# Side-chain variants of a nanobody against a Nonomuraea anti-sigma factor antagonist

## The starting design and its pose

The starting design was a 124-residue nanobody (VHH) modelled against an anti-sigma factor antagonist from Nonomuraea. Every structure and binding outcome described here was predicted by computation, not measured.

Target sequence: MQRGDSDALVRLTGDLDKLTAPLLKDALVRLFTEGRVAVVIDVAELDFCDSSGLWVLVEHQRRVSAHAGSLGIVNVHGVLQRVLDVTGLKAAFDRVVPAEL

Starting design: EVQLVESGGGVVQPGGSLRLSCAASGFTFSSYLMYWYRQAAGIERELIASISYRGRIFYVDSVKGRFTISRDNSENTMYLQMNSLRAEDTGLYYCAATEDEGTVTVTVEDDLYWGQGTLVTVSS

The two are predicted to dock like this:
């Protein structure tokens, strides 16, 4: 179930870091201005994510939550899985689903 | 204008094979991230495989080991070799594409370029 009941599915491919996080933020803000506030982020193809990328996701969850929306993350693996586990930030998101092996 | 044209669908028995093709046109110098989706009756389209311009490949678990995605960048054509087909593989198969923008690509699924679909029926 890749999209589910969401208004939008956003797929991330490659490396999400300080240099590329603005691309994600711009896409998410566009969805928000279109009134699409139930968003699922698919990270199956994401190789790397640092704190800059993670912060964009947290900030957007706060934004959509204030407007009866949600932000879920699916196919979580690798570095992002470990960071979410260690920081406890998994609880900040409406749904976090690990990748199946 | 970007156009995607699928071909190669048909009717096969369980355990059979098909090879799908997706011919892309209407662009000059952009790298593209290419996808195969399928849609069974009564459910939403689902991603099954992707391949980047640089050759990075992804499969969902349900097709892994049975399907092989490939691309010929000189012909702007993507392929899906489907082996060991099962009844649950029946559906309309779409190719989709977006520009691959460097070290990260952020894809809103509704913004993909889409083909028309090619029907695959797996039945005895």
């Amino acid at each position: 179930m890749q999209r589910g009941d969401s208004d939008a599915l956003v797929r991330l491919t490659g490396d999400l870091d300080k240099l590329t996080a603005p691309l994600l933020k711009d896409a998410l803000v566009r969805l928000f201005t279109e009134g699409r506030v139930a968003v699922v982020i698919d990270v199956a193809e994401l190789d790397f994510c640092d704190s800059s990328g993670l912060w964009v996701l947290v900030e957007h969850q706060r934004r959509v939550s204030a407007h009866a929306g949600s932000l879920g993350i699916v196919n979580v693996h690798g570095v992002l899985q470990r960071v979410l586990d260690v920081t406890g930030l998994k609880a900040a998101f409406d749904r976090v689903v690990p990748a199946e092996l | 204008e970007v156009q995607l044209v699928e071909s190669g669908g048909g009717v096969v028995q369980p355990g059979g094979s098909l090879r799908l093709s997706c011919a892309a046109s209407g662009f000059t110098f952009s790298s593209y991230l290419m996808y195969w989706y399928r849609q069974a009756a009564g459910i939403e389209r689902e991603l099954i495989a992707s391949i980047s311009y640089r050759g990075r490949i992804f499969y969902v678990d349900s097709v892994k080991g049975r399907f092989t995605i490939s691309r010929d960048n000189s012909e702007n054509t993507m392929y899906l070799q489907m082996n060991s087909l099962r009844a649950e593989d029946t559906g309309l198969y779409y190719c989709a594409a977006t520009e691959d923008e460097g070290t990260v690509t952020v894809t809103v699924e509704d913004d993909l370029y889409w083909g028309q679909g090619t029907l695959v029926t797996v039945s005895s």

Residues are numbered sequentially along each chain, not by an antibody scheme, and belong to the binder unless assigned to the target.

CDR3 lay alongside a target strand and the loop following it. Thr103, Thr105, Thr107 and Glu109 made backbone hydrogen bonds with target Asp15, Thr13, Arg11 and Leu9, respectively. Between them, Val104, Val106 and Val108 faced a largely helical surface that included target Thr20, Leu23, Leu24 and Leu31. Asp110 and Asp111 formed salt bridges with target arginines.

In CDR2, Ser50, Arg56 and Phe58 met the target loop spanning Ala44 to Asp47. Leu33 of CDR1 rested on target Thr13, while Tyr35 and the framework residues Tyr37 and Leu47 gathered around target Arg11.

## CDR2 and the paired strands

Arg56→Asn gave a poorer predicted binder than the starting design. Arginine had lain against target Glu45, hydrogen-bonded to its backbone and formed a salt bridge with target Asp47. The variant could not be placed reliably, but a short, neutral amide probably lacked the reach and charge for this acidic loop.

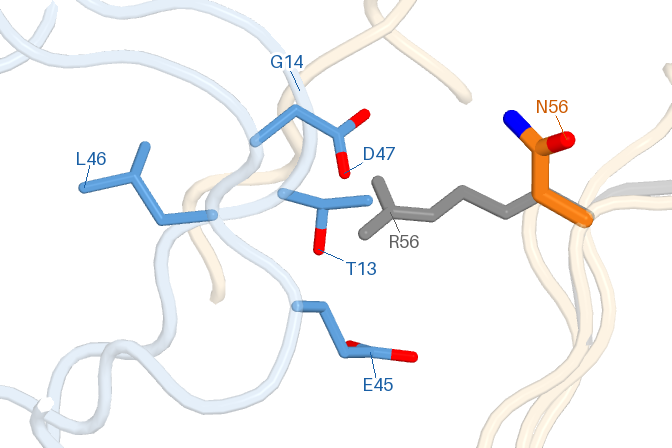
Arg56→Asn laid onto the earlier pose, with the old side chain in gray, the new one in orange and target residues, including Glu45 and Asp47, in blue. The close-ups each come from a single predicted structure, whose polar contacts are dashed; only those that persist from model to model count as bonds in the text.

Thr107→Leu, in CDR3, left the modelled interaction about as strong as before and was not kept. Leucine lay against target Arg11, but the pose shifted and the backbone hydrogen bond to that residue disappeared, as did its contacts with Tyr37 and Leu47. The new packing may have roughly offset these losses.

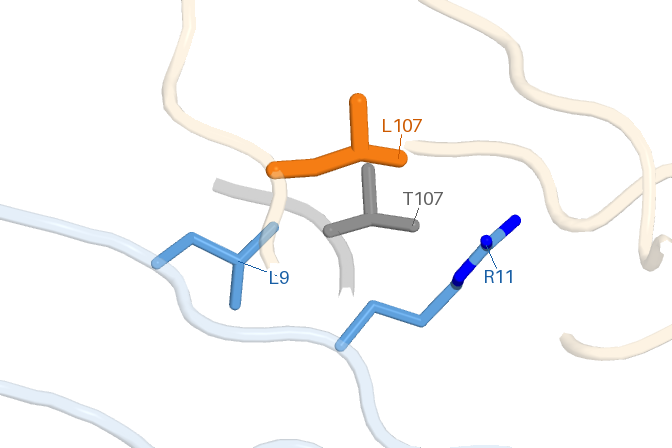
Thr107→Leu with target Leu9 and Arg11.

With Arg56→Val, the modelled interface deteriorated, and no dependable pose emerged. Valine can make neither a salt bridge nor a side-chain hydrogen bond. As with asparagine, the result suggested that target Glu45 and Asp47 favored a long, positively charged partner.

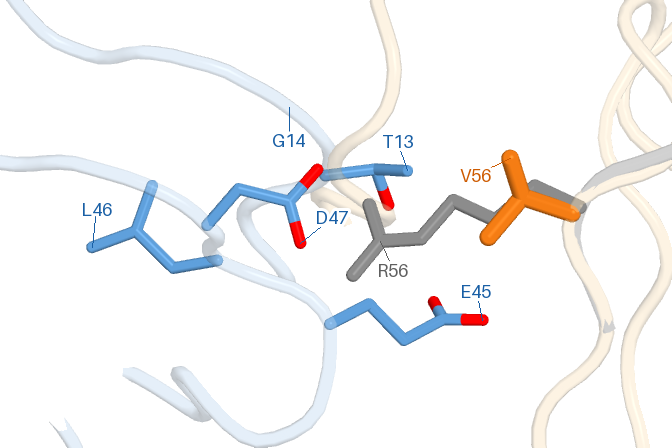
Arg56→Val laid onto the earlier pose, near target Glu45, Leu46 and Asp47.

Leu33→Phe, Tyr35→Arg, Arg56→Leu and Thr105→Ser together weakened the modelled interaction, leaving the pose uncertain. The set removed the positive charge facing target Asp47 and introduced one where Tyr35 had touched target Arg11. Either could have been unfavorable, but the edits could not be assessed separately.

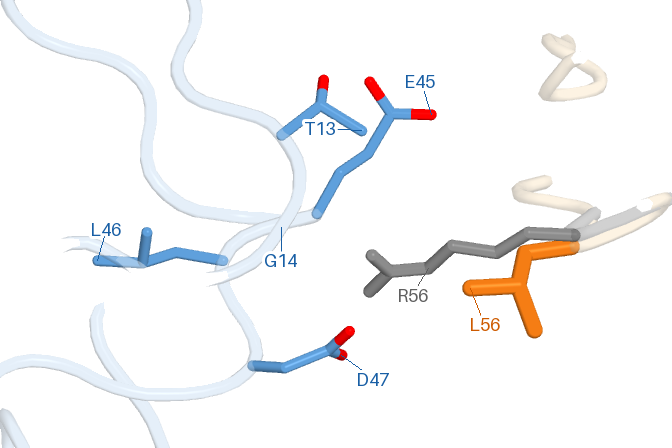
Arg56→Leu laid onto the earlier pose, near target Glu45, Leu46 and Asp47.

## The CDR3 side chains and the CDR2 edge

Val104→Leu produced a far better predicted binder and became the running best. Like valine, leucine sat against target Asp15 and Thr20, where a loop leads into a helix, and neighboring Thr103 now packed against both as well. The longer side chain probably filled this junction more snugly.

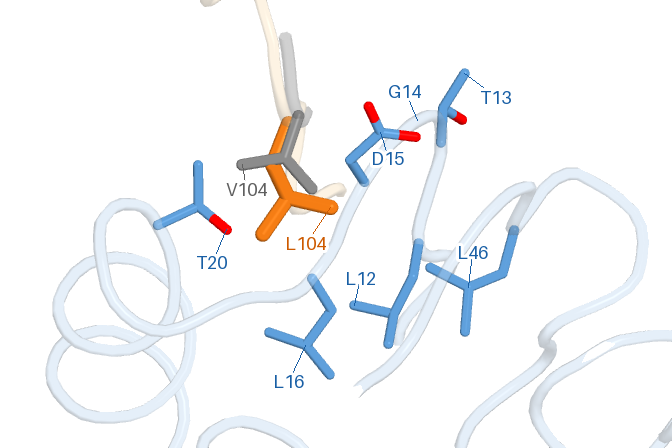
Val104→Leu among target Gly14, Asp15, Leu16 and Thr20.

Phe58→Tyr, in CDR2, made no appreciable difference to predicted binding and was not carried forward. Either ring rested on target Ala44 and Glu45, and the added hydroxyl found no steady hydrogen-bonding partner on the target.

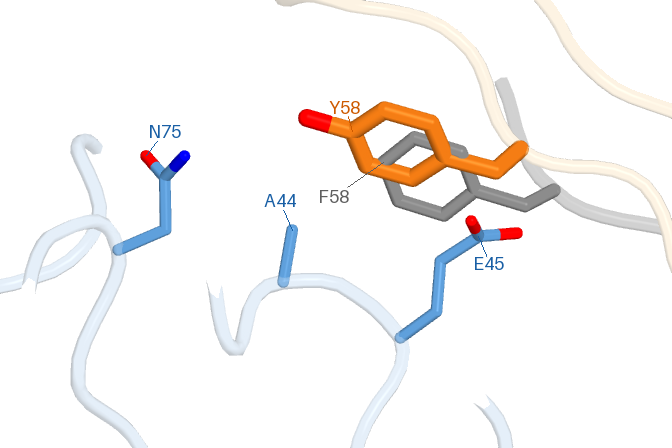
Phe58→Tyr with target Ala44, Glu45 and Asn75.

When Arg56→Ala, Leu104→Ile, Thr105→Ala and Asp110→Glu were combined, the modelled interface deteriorated sharply. No trustworthy pose was obtained. Alanine could not preserve the salt bridge from position 56 to target Asp47, and isoleucine restored valine-like branching at 104. Both were plausible costs, though neither was isolated.

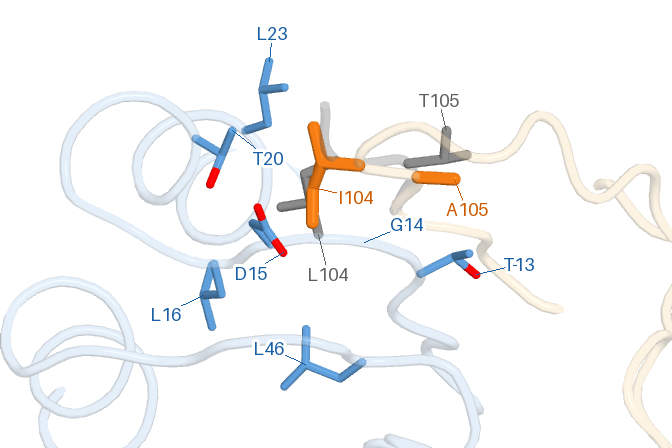
Leu104→Ile and Thr105→Ala near target Thr13, Asp15 and Thr20.

Thr107→Met made the modelled interaction much stronger and joined Leu104 in the running best. Methionine packed against target Arg11 and, unlike leucine earlier, preserved the backbone hydrogen bond. Its flexible, nonpolar chain may have suited the aliphatic stem of the arginine. Arg56 also gained a salt bridge with target Glu45, although Tyr37 and Glu109 lost their polar links to target Arg11, and Val108 lost contact with target Leu31.

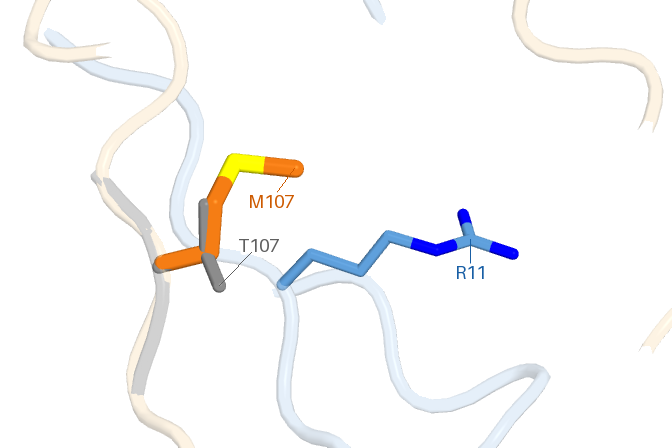
Thr107→Met beside target Arg11.

With Tyr53→Ser, Phe58→Tyr, Thr103→Gly and Asp111→Glu, the modelled interface improved, and all four edits entered the running best. Position 53 had no persistent target contact before or after, and Tyr58 packed as phenylalanine had. Gly103 gave up threonine's packing but kept the backbone bond to target Asp15. The longer Glu111 reached target Arg36 as well as Arg30, despite lying near the like-charged target Glu34, and Val108 regained target Leu31. No single edit could be credited.

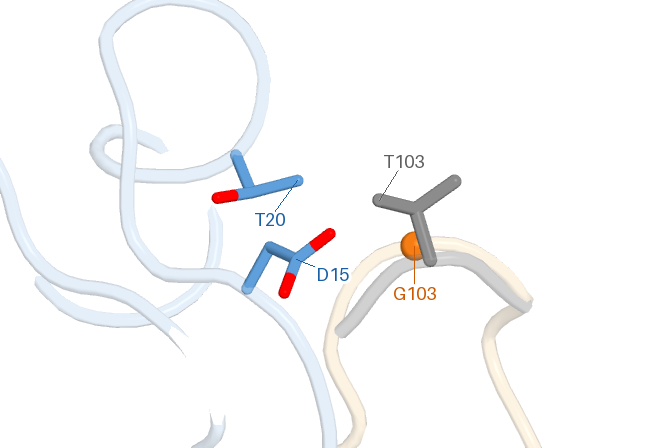
Thr103→Gly with target Asp15 and Thr20.

## The helix-facing side of CDR3

Val108→Thr yielded a far poorer predicted binder. Threonine has nearly the shape of valine and still touched target Leu31, but it brought a hydroxyl to a hydrophobic contact, where shedding water was probably costly. Across the interface, Arg56 also lost its hold on target Glu45.

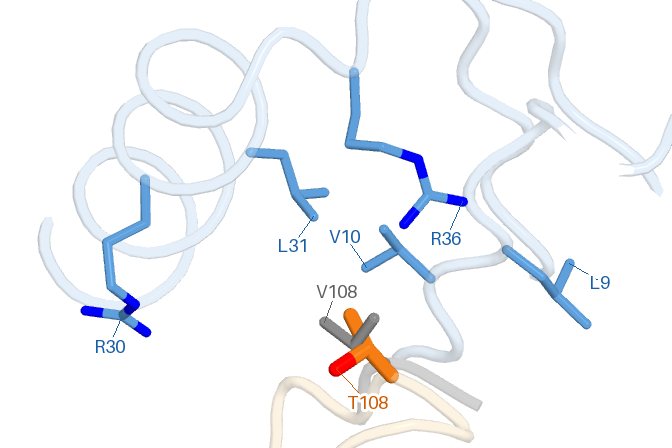
Val108→Thr among target Val10, Arg30, Leu31 and Arg36.

After Leu104→Tyr, the modelled interaction became weaker. The ring retained leucine's partners and also reached target Gly14, Leu16 and Leu23. However, Gly103 lost its backbone bond to target Asp15, and Leu33 and Arg56 no longer packed against target Thr13 and Glu45, respectively. The extra bulk appeared to gain local contact at the expense of the surrounding fit.

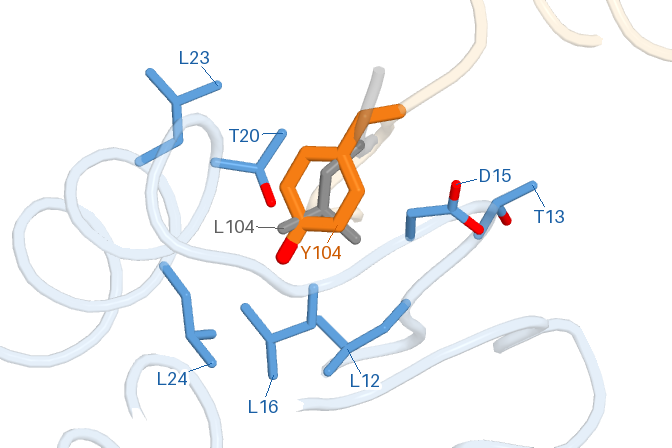
Leu104→Tyr among target Asp15, Leu16, Thr20 and Leu23.

The variant carrying Ser50→Arg, Gly103→Gln, Leu104→Asn and Met107→Trp was a much poorer predicted binder, with no well-defined pose. It made position 104 polar and enlarged the residues facing target Glu45, Asp15 and Arg11. Lost hydrophobic packing and crowding were both possible causes.

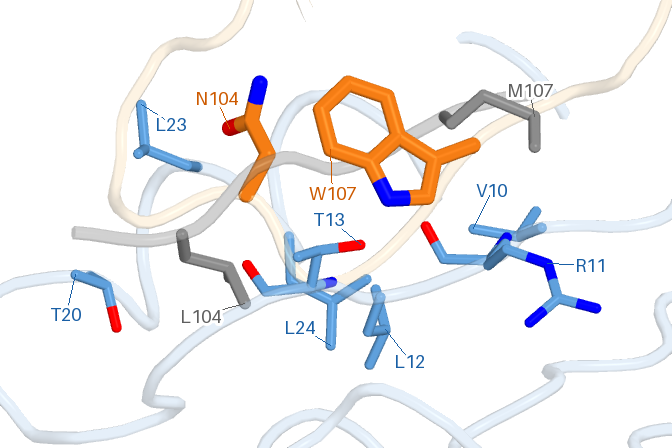
Leu104→Asn and Met107→Trp laid onto the earlier pose, near target Arg11, Thr20 and Leu23.

## The target strand and the acidic loop

Glu109→Asp, in CDR3, weakened the modelled interaction greatly. Aspartate kept the backbone pairing with target Leu9, added a hydrogen bond to that backbone and formed a salt bridge with target Arg36. It no longer packed against target Leu9, however, and contacts from Leu47 to target Arg11 and from Arg56 to target Glu45 were lost. Glutamate's extra methylene seemed to matter more than the new polar contacts.

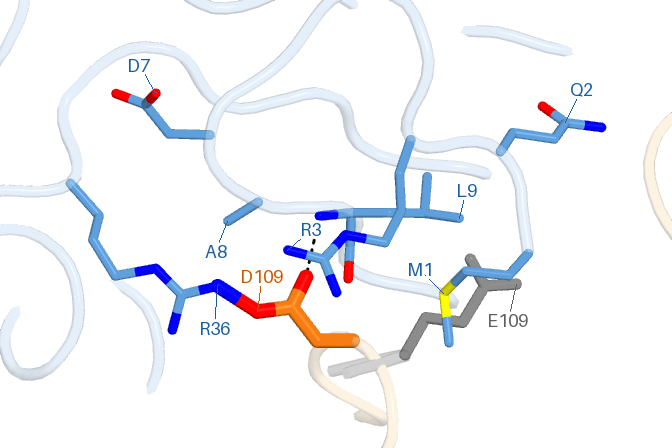
Glu109→Asp with target Arg3, Asp7, Leu9 and Arg36.

Met107→Tyr caused the modelled interface to deteriorate markedly. Tyrosine maintained both the backbone bond and the packing with target Arg11, and Tyr37 and Glu109 recovered their polar links to it. Val106 lost a contact with target Ala27, but the contacts did not account for so large a change.

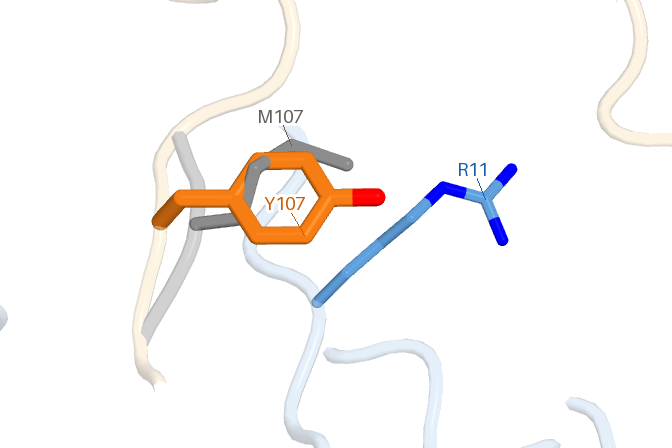
Met107→Tyr beside target Arg11.

Ser50→His, in CDR2, resulted in a far poorer predicted binder. Serine had hydrogen-bonded to target Glu45, whereas histidine only grazed that residue and target Thr13. Arg56 lost its hydrogen bond and packing with target Glu45, and Tyr58 came away from target Ala44. The ring was probably too large to let CDR2 settle against the loop.

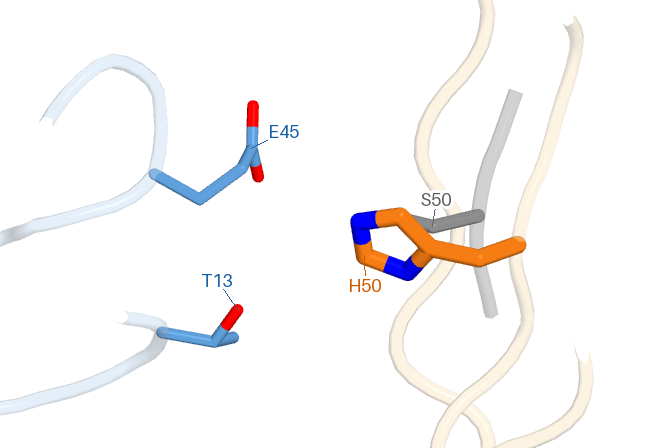
Ser50→His with target Thr13 and Glu45.

Combining Tyr58→Asn, Leu104→Phe, Val108→Met and Glu109→Met made the modelled interaction much weaker. The binder's placement was too uncertain to assign new contacts. The set removed the ring covering target Ala44 and Glu45 and reshaped three packing residues of CDR3. Phenylalanine at 104 may have shared tyrosine's difficulty, but it was not tested alone.

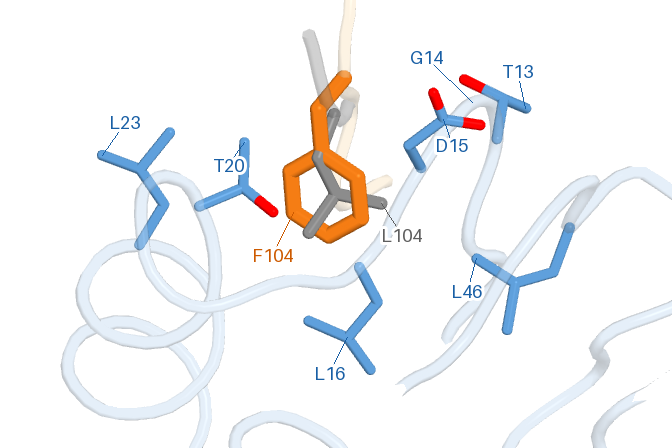
Leu104→Phe near target Asp15, Leu16, Thr20 and Leu23.

Met107→Val gave a comparable predicted binder, and methionine stayed in the running best. Valine retained the backbone bond and packing with target Arg11, which Tyr35 and Tyr37 also contacted again. Val106 lost target Ala27 here too, so that loss alone was unlikely to explain the Tyr107 result. Because valine resembles the original threonine in shape, nonpolar character probably counted for more than length.

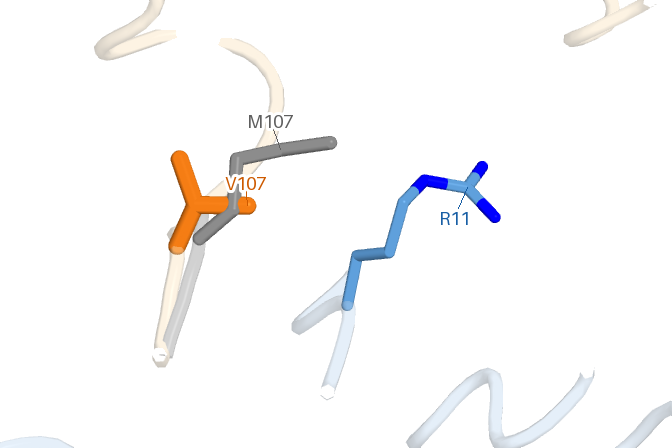
Met107→Val beside target Arg11.

## The acidic end of CDR3

With Met107→Thr, Val108→Thr, Glu109→Asp and Glu111→Asp, the modelled interface deteriorated severely. Thr107 kept only its backbone bond to target Arg11, while Thr108 still touched target Leu31. Asp109 traded its pairing and packing with target Leu9 for a salt bridge to target Arg36, and Asp111 reached only target Arg30. The outcome agreed with the single edits at 107, 108 and 109, while the share of position 111 remained unknown.

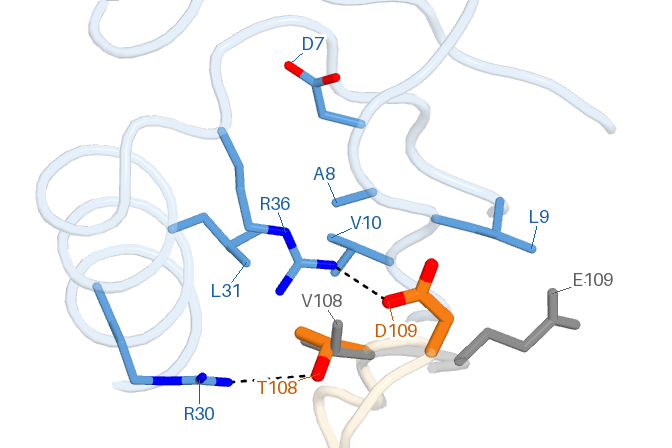
Val108→Thr and Glu109→Asp with target Leu9, Arg30, Leu31 and Arg36.

Asp110→Leu led to a much poorer predicted binder, for which no reliable pose was found. Aspartate had formed a salt bridge with Arg36 in a target loop. Leucine could not replace that charge pair and was probably ill suited to such polar surroundings.

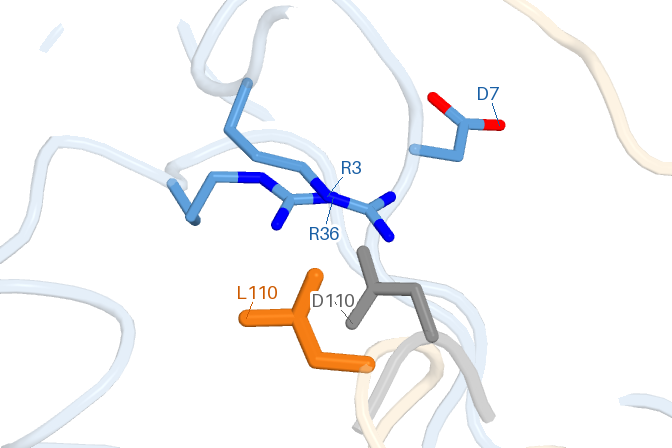
Asp110→Leu near target Arg3, Asp7 and Arg36.

## The interface as a whole

The best design overall carried Tyr53→Ser, Phe58→Tyr, Thr103→Gly, Val104→Leu, Thr107→Met and Asp111→Glu. It was a far better predicted binder than the starting design, and its interface was modelled with confidence.

Final design: EVQLVESGGGVVQPGGSLRLSCAASGFTFSSYLMYWYRQAAGIERELIASISSRGRIYYVDSVKGRFTISRDNSENTMYLQMNSLRAEDTGLYYCAATEDEGGLTVMVEDELYWGQGTLVTVSS

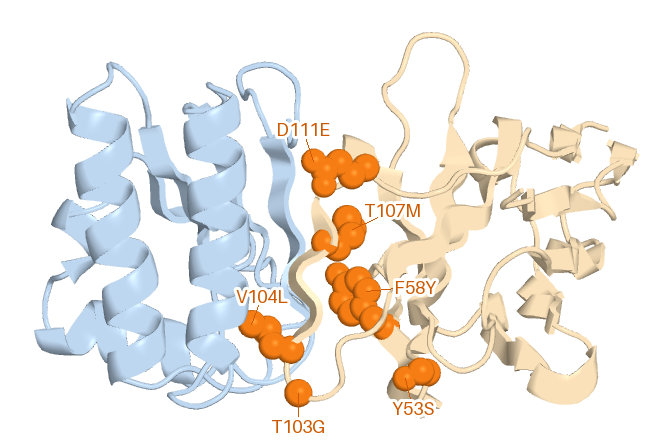
The final complex, with the target in pale blue, the binder in pale orange and side chains that differ from the start as orange spheres.

The predictions favored a CDR3 whose backbone paired with the target from Leu9 to Asp15 through binder positions 103, 105, 107 and 109, with aliphatic side chains facing the target helix. Leucine was preferred to valine or tyrosine at 104, and valine to threonine at 108. Val106 lay among target leucines but was never varied. At 107, methionine or valine served best, packing against target Arg11 with the backbone bond intact, whereas leucine brought no gain over threonine.

Around this core, the models favored complementary charges with sufficient reach: Arg56 at target Glu45 and Asp47, and acidic residues at 110 and 111 facing target Arg36 and Arg30. They also favored glutamate at 109 against target Leu9 and a small hydrogen-bonding serine at 50, and they accepted either phenylalanine or tyrosine at 58.

The edits to avoid, according to the predictions, were bulky rings at 50, 104 or 107, a polar group at 108, shortening at 109, and loss of charge at 56 or 110. Added local contacts did not reliably strengthen the modelled interaction, particularly when backbone pairing or the CDR2 contacts with target Glu45 were lost in exchange.